Designing a minibinder for a bacterial guanylate kinase-like protein

The target is a bacterial guanylate kinase-like domain-containing protein.

Target sequence: MIISFSGPSGIGKGFIKERLLQLYPDIQELVWYTTRTLRPNEQGSNRIQVSLSEFNQSVELGKLTLVQDLFGHRYGLKKEDLVTSSGIKLTELHPANLVEALKINPKIFAIGLVTSDLSLLRKRLTVVRKTESEAEIEKRVTKAKSEIEIILQHRSFYASVIEITEAEEDQVFNKVHAILQSQIKPKGGKNETRNTSW

Starting minibinder: MTAEEQRFEAFEEEKEDNFLDGLLEDELEYVQQGQYDAVSDASYLIILAFYEKYKEFFDEVEQAYMEDSLAKYAAYREEQAAQ

Predicted structure:
């Protein structure tokens, strides 16, 4: 199963993803393939480097999809990873990429994170981006408003659109986690009792 | 967190905000396609400032792409000013 998050900068996507990966060791992130050389701090990340020749061949063969270009490098998802998934995979998708991903796998469990309280985003961005001016922060808030509007325009593609009203990251996580629990929770004791030692 | 780790996080956030989610991703593509009239001087200056601020975090391919794009637009603007 694939769980996808959409939402503006400052809404908490990264924090929610990190907490889910910590609570559920069997959950993994979808892997993005890139032509960019990975940095030392990216080892074990959700990225795999391939050569430009290999990347372009894989796109031509239909093996890589959701292709994006940035600064002369290419990024893409393996189509197989979108269609066939054992366990639970997490990803973040901009609404435009989500639409394309849903054509490949209509069963993606997409979560849109929105807020009507833009002062919440302003507060979080101010804390995270300590060296930025108020004018720079306001540009980011305006951009975040536009992304929220796009999510709402595409609401029918989301399994849930969650209104974030909480300022504290733990409270935001608890709200999102409560919605996801039935999707993430394994069937306890399927052919086993509790995880008791053998 | 170290000062370098903080600067790298700021670079990644500004990159996402300006280019992946942002207003400026199309401007670089327009320059590479020779569509200079689609690019504003204001957008060019923002892109230049971002690159100069964070150049150390661009790899060789990224630096070559950015420097080529910025040089192409600068040459275009110089040509326009000479007419």
């Amino acid at each position: 199963m694939i769980i996808s998050f959409s939402g503006p900068s400052g809404i908490g996507k990264g924090f929610i993803k990190e907490r889910l990966l910590q609570l559920y060791p069997d959950i993994q992130e979808l892997v993005w393939y890139t032509t960019r050389t990975l940095r030392p701090n990216e080892q074990g990340s959700n990225r795999i480097q391939v050569s430009l020749s290999e990347f372009n061949q894989s796109v031509e063969l239909g093996k890589l999809t959701l292709v994006q270009d940035l600064f002369g490098h290419r990024y893409g998802l393996k189509k197989e990873d979108l269609v066939t998934s054992s366990g639970i995979k997490l990803t973040e998708l901009h609404p435009a990429n989500l639409v394309e991903a849903l054509k490949i796998n209509p069963k993606i469990f997409a979560i849109g994170l929105v807020t009507s309280d833009l002062s919440l985003l302003r507060k979080r961005l101010t804390v995270v981006r300590k060296t930025e001016s108020e004018a720079e922060i306001e540009k980011r808030v305006t951009k975040a408003k536009s992304e929220i509007e796009i999510i709402l325009q595409h609401r029918s593609f989301y399994a849930s659109v969650i209104e974030i009203t909480e300022a504290e990251e733990d409270q935001v996580f608890n709200k999102v986690h409560a919605i996801l629990q039935s999707q993430i929770k394994p069937k306890g004791g399927k052919n086993e009792t509790r995880n008791t030692s053998w | 967190m170290t000062a370098e780790e903080q600067r790298f996080e700021a670079f990644e956030e500004e990159k996402e905000d300006n280019f992946l989610d942002g207003l400026l991703e199309d401007e670089l593509e327009y320059v590479q396609q020779g569509q200079y009239d689609a690019v504003s001087d204001a957008s060019y200056l923002i892109i230049l400032a971002f690159y100069e601020k964070y150049k150390e975090f661009f790899d060789e391919v990224e630096q070559a792409y950015m420097e080529d794009s910025l040089a192409k637009y600068a040459a275009y603007r110089e040509e326009q000013a000479a007419q």

All structures and binding outcomes here are computed predictions, not laboratory measurements.

Q: What does D21K, in the binder's first helix, do to the starting design?

A: It is predicted to weaken binding greatly. D21 lies near the target's similarly charged E147, so lysine might seem a natural fit, but the model cannot place the candidate reliably. That one charge pairing does not explain the result.

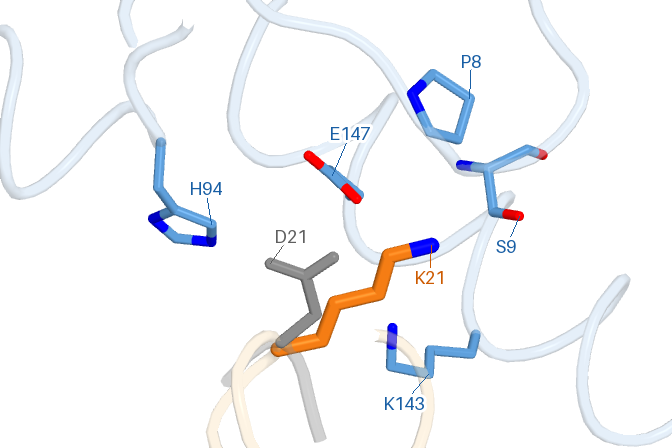
D21K overlaid on the earlier pose near target K143 and E147, with the old side chain gray, the new one orange and target residues blue. Only one of the repeated predictions is pictured each time, with dashes for its possible hydrogen bonds; the discussion ignores those that don't recur across predictions.

Q: How does Y65R, in the fourth helix, compare with the starting design?

A: The predicted effect is strongly negative. Y65 rests against target F71 and G72, while the arginine candidate has no dependable pose. An aromatic ring probably suits this surface better than a flexible, charged chain.

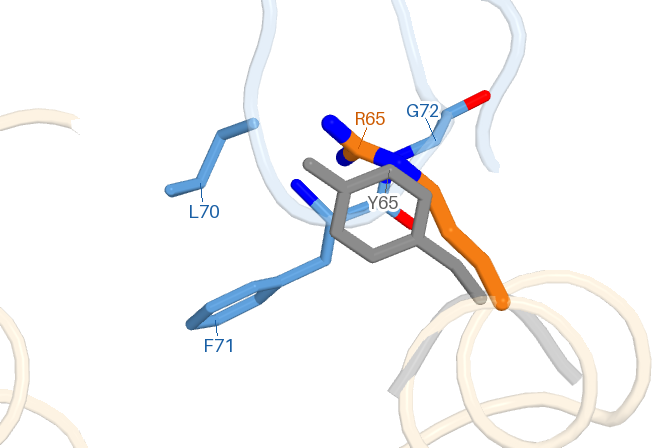
Y65R overlaid on the earlier pose, with target L70, F71 and G72.

Q: What follows from D59G, in the loop before the fourth helix?

A: This change is expected to reduce affinity sharply. D59 touches and hydrogen-bonds to target H73. Glycine has no side chain to do either and may loosen the loop, and the candidate's placement becomes uncertain.

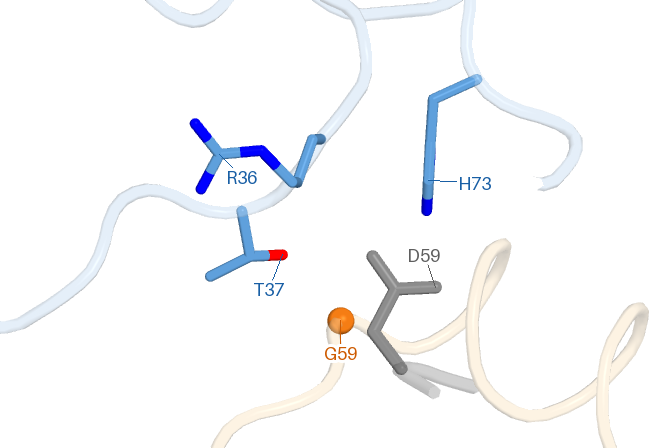
D59G with target R36, T37 and H73.

Q: How does F8M, in the first helix, fare?

A: It is less likely to bind, by the model. F8 lies against target R39, whereas methionine yields no reliable arrangement. A flat ring may be the better partner for arginine's planar, charged end.

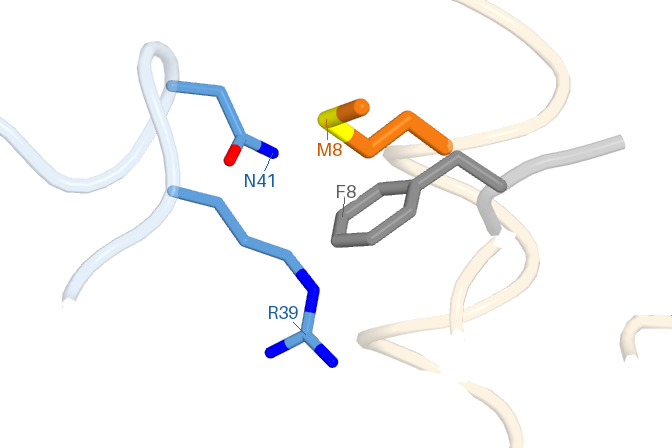
F8M with target R39 and N41.

Q: What about F11Y, in the same helix?

A: F11Y is predicted to destabilize the complex. F11 has no consistent contact with the target, yet adding a hydroxyl leaves the pose unresolved. The contacts do not show why.

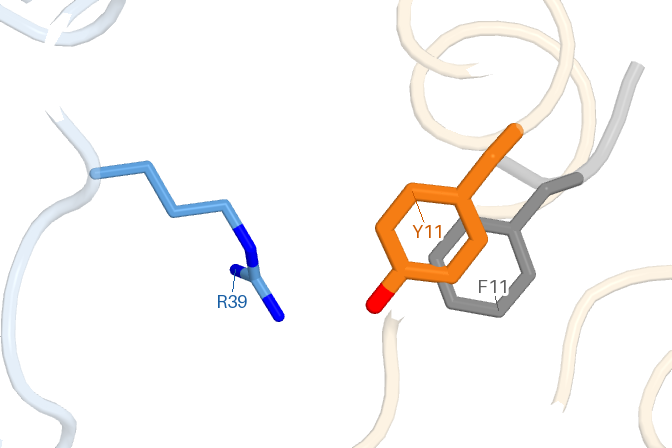
F11Y with target R39.

Q: What happens with the neighboring change, E12Q?

A: Predicted binding is much weaker. E12 makes no lasting target contact here, and the neutral replacement gives no trustworthy pose. Its charge might matter at longer range, but the contacts leave this open.

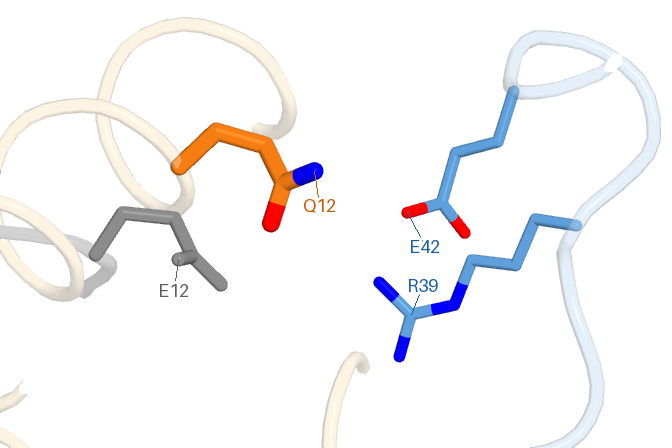
E12Q with target R39 and E42.

Q: What is the effect of E62K, in the fourth helix?

A: The model expects a large reduction in affinity. E62 sits against target F71 and H73, and with lysine the binder finds no definite position. A positive charge may be unwelcome near the target's R36 and R39. The starting design remains the best design so far.

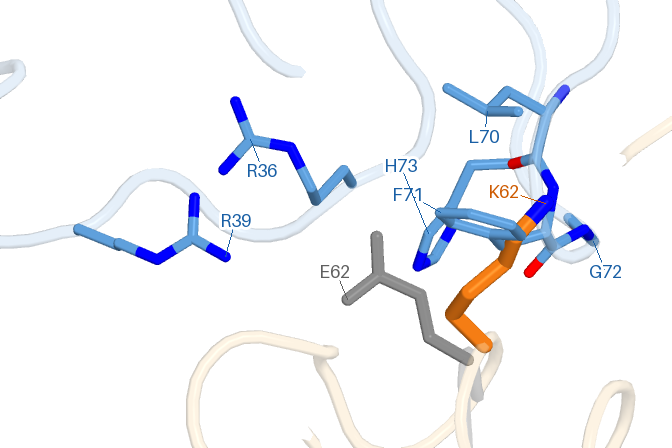
E62K overlaid on the earlier pose, with target R36, R39, F71 and H73.

Q: How does E25Q, in the second helix, compare?

A: It is predicted to strengthen binding and is carried forward. E25 has no regular partner, but Q25 hydrogen-bonds to target Q68 and lies against D69 and L70. A neutral amide plausibly approaches the acidic D69 more easily. Meanwhile, binder D17 trades its salt bridge with target R129 for one with K13 and comes near the acidic E92, and binder K15 approaches target R39.

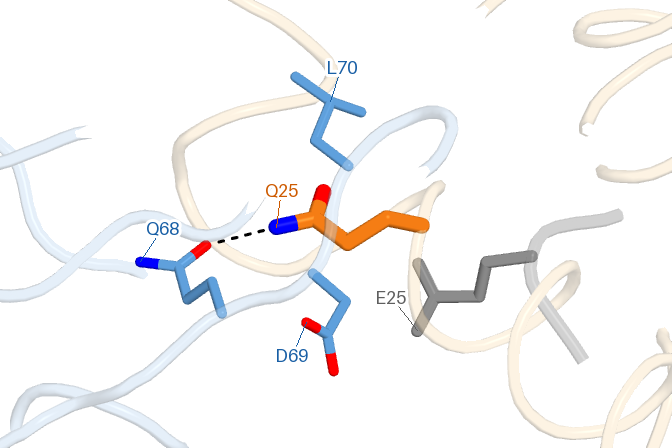
E25Q with target Q68, D69 and L70.

Q: With Q25 in place, what does the loop change D59Q do?

A: It is predicted to destabilize the complex severely. Q59 still hydrogen-bonds to target H73 and adds a bond to the T37 backbone, but its snug contact with H73 disappears, as does binder V61's with target G72. Together with D59G, this suggests that aspartate's short, charged side chain matters beyond the hydrogen bond.

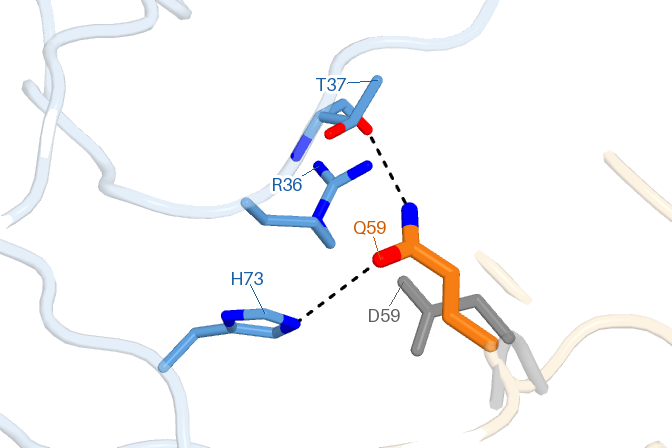
D59Q with target R36, T37 and H73.

Q: How does D17A, in the first helix, compare with the best design so far?

A: It is expected to reduce affinity. D17 hydrogen-bonds to target S9 and pairs with K13, while alanine only grazes E147. The binder shifts: its Q25 gains a bond to the target's F71 backbone, but its E14 loses a salt bridge with R129. The lost polar contacts probably outweigh any relief from repulsion by target E92.

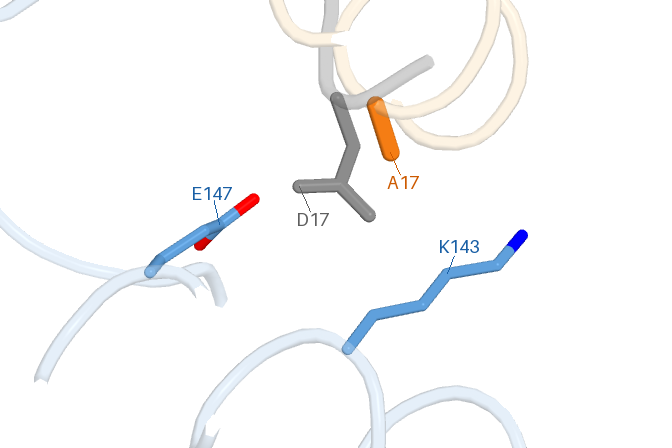
D17A with target K143 and E147, the old binder overlaid on the new pose.

Q: What comes of I46V, in the third helix?

A: The predicted effect is negative. I46 leans on target R140 and K143, whereas the shorter valine just brushes K139. The pose moves, and binder E14 no longer rests against target R129. Isoleucine's extra carbon may be needed to reach the hydrocarbon stems of those basic residues.

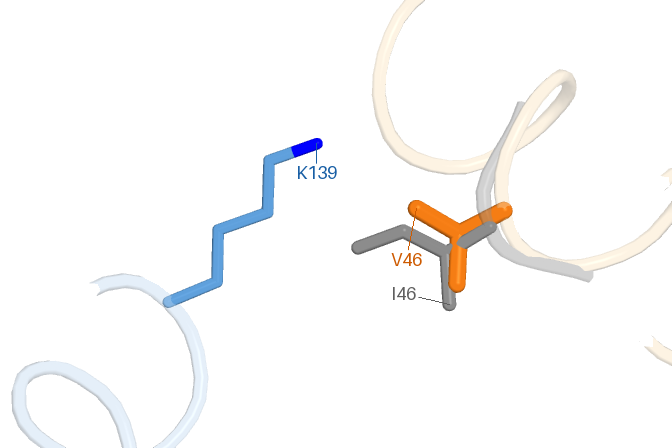
I46V with target K139, the old binder overlaid on the new pose.

Q: And F57I, at the end of that helix?

A: By the model, this candidate is less likely to bind. Position 57 keeps its backbone hydrogen bond to target R39, and isoleucine adds side-chain contact there. However, the binder repositions and its E14 loses salt bridges with target R129 and R140, which may cost more than the local gain.

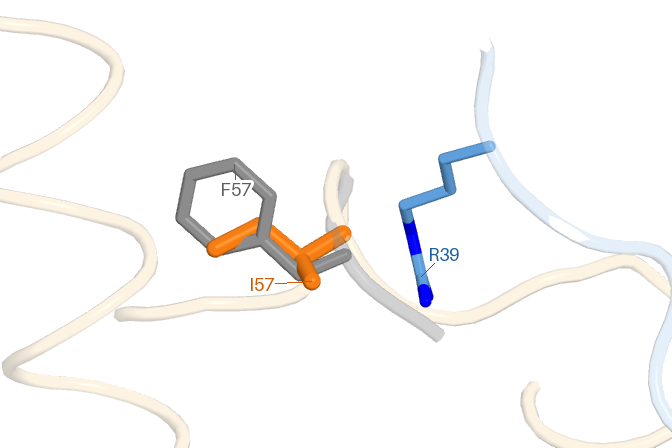
F57I with target R39, the old binder overlaid on the new pose.

Q: What does L28Y, in the second helix, do?

A: It is predicted to weaken binding substantially. Both residues meet target F71, but with tyrosine, binder L20 loses contact with target Y75, and binder D21 with target E92. The bulkier, more polar ring may disturb the surrounding fit.

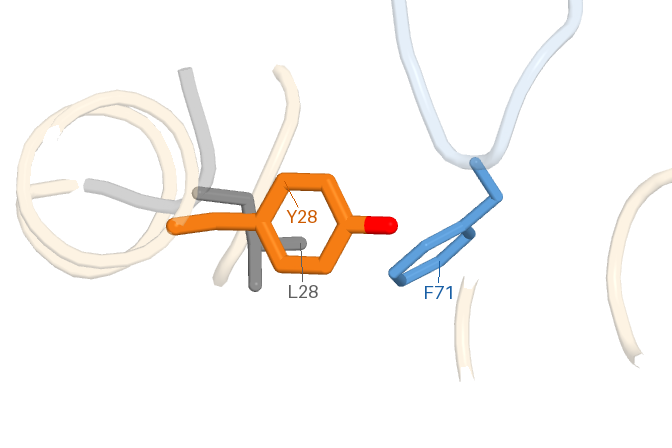
L28Y with target F71.

Q: How does Y65Q, in the fourth helix, fare?

A: A steep fall in affinity is expected. Y65's ring covers target F71 and G72, and the glutamine candidate cannot be positioned with confidence. Since neutral glutamine and charged arginine both fare poorly, the missing ring is the likely common cause.

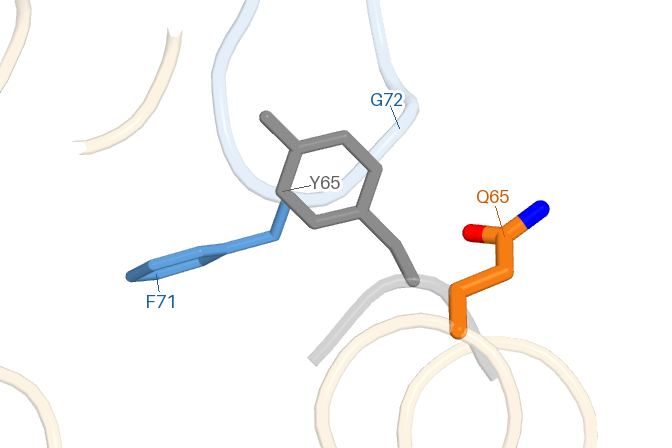
Y65Q overlaid on the earlier pose, with target F71 and G72.

Q: What is the effect of K53R, in the third helix?

A: It is predicted to stabilize the complex, and joins E25Q in the best design so far. K53 only skims target T131, while R53 forms a salt bridge with E132, despite nearing the positive R129 and R140. Arginine's longer reach probably allows this pairing. Binder D21 also gains a hydrogen bond to the target's L93 backbone.

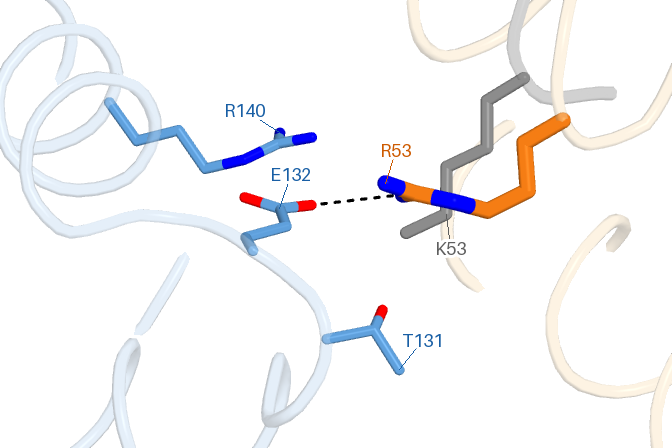
K53R with target T131, E132 and R140.

Q: What happens when E14R, in the first helix, is added to E25Q/K53R?

A: It is expected to enhance affinity and is kept. E14 pairs with target R129 and R140 but lies near the acidic E132. R14 instead bridges to E132 and E136, though close to R140. The pose shifts, so binder E12 pairs with target R39 and binder E13 with R129, while binder D17 leaves target S9 and K13. The benefit probably reflects this broader reshuffling of charges.

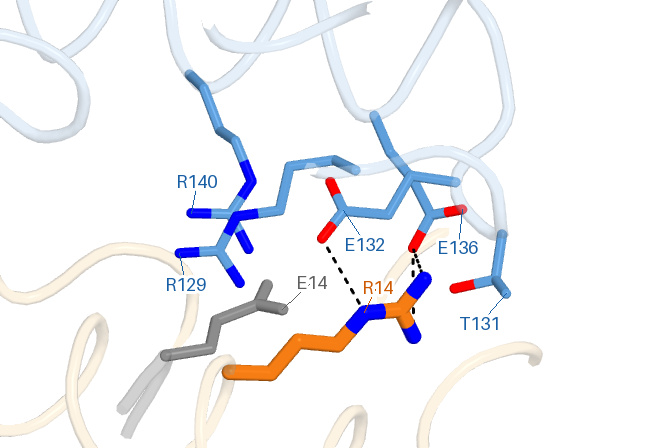
E14R with target R129, E132, E136 and R140.

The best design overall carries E14R/E25Q/K53R. It has a confidently modelled interface and is predicted to bind far more strongly than the starting design.

Final sequence: MTAEEQRFEAFEERKEDNFLDGLLQDELEYVQQGQYDAVSDASYLIILAFYERYKEFFDEVEQAYMEDSLAKYAAYREEQAAQ

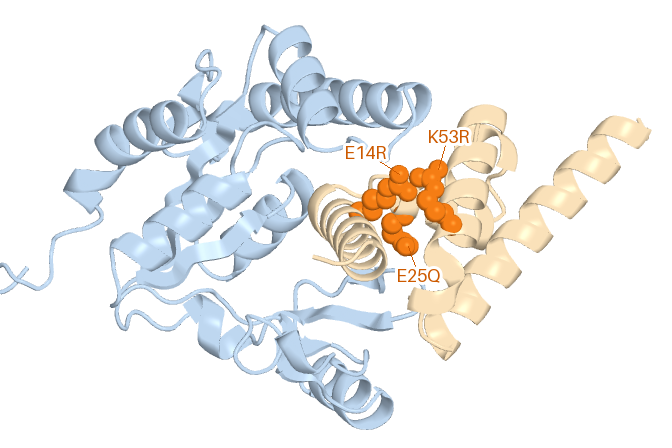
The final complex, with the target pale blue, the binder pale orange and the side chains changed by E14R/E25Q/K53R as orange spheres.

The predictions favor a largely hydrophobic cover for target L70 to H73. Binder F19, L28, F50, F58, V61, Y65 and M66 gather there, most of them on F71, though only 28 and 65 are tested. Leucine suits 28 and an aromatic ring suits 65. At the edges, the model prefers neutral Q25, along with D59 and E62 beside target H73.

Elsewhere, it favors matched charges: binder R14 facing target E132 and E136, and acidic binder residues 12, 13, 17 and 21 facing target R39, R129, R140 and K13. Arginine is preferred at 53, where it ends up bonding to the target's T131 backbone. Phenylalanine suits 8 and 57 near target R39, and isoleucine suits 46 against target A135 to K139.

The predictions argue against removing the acids at 12, 17, 21, 59 or 62, replacing the rings at 8, 57 or 65, shortening I46, and placing tyrosine at 11 or 28. They also caution against judging a change by one new contact, since gains in one spot can accompany losses elsewhere.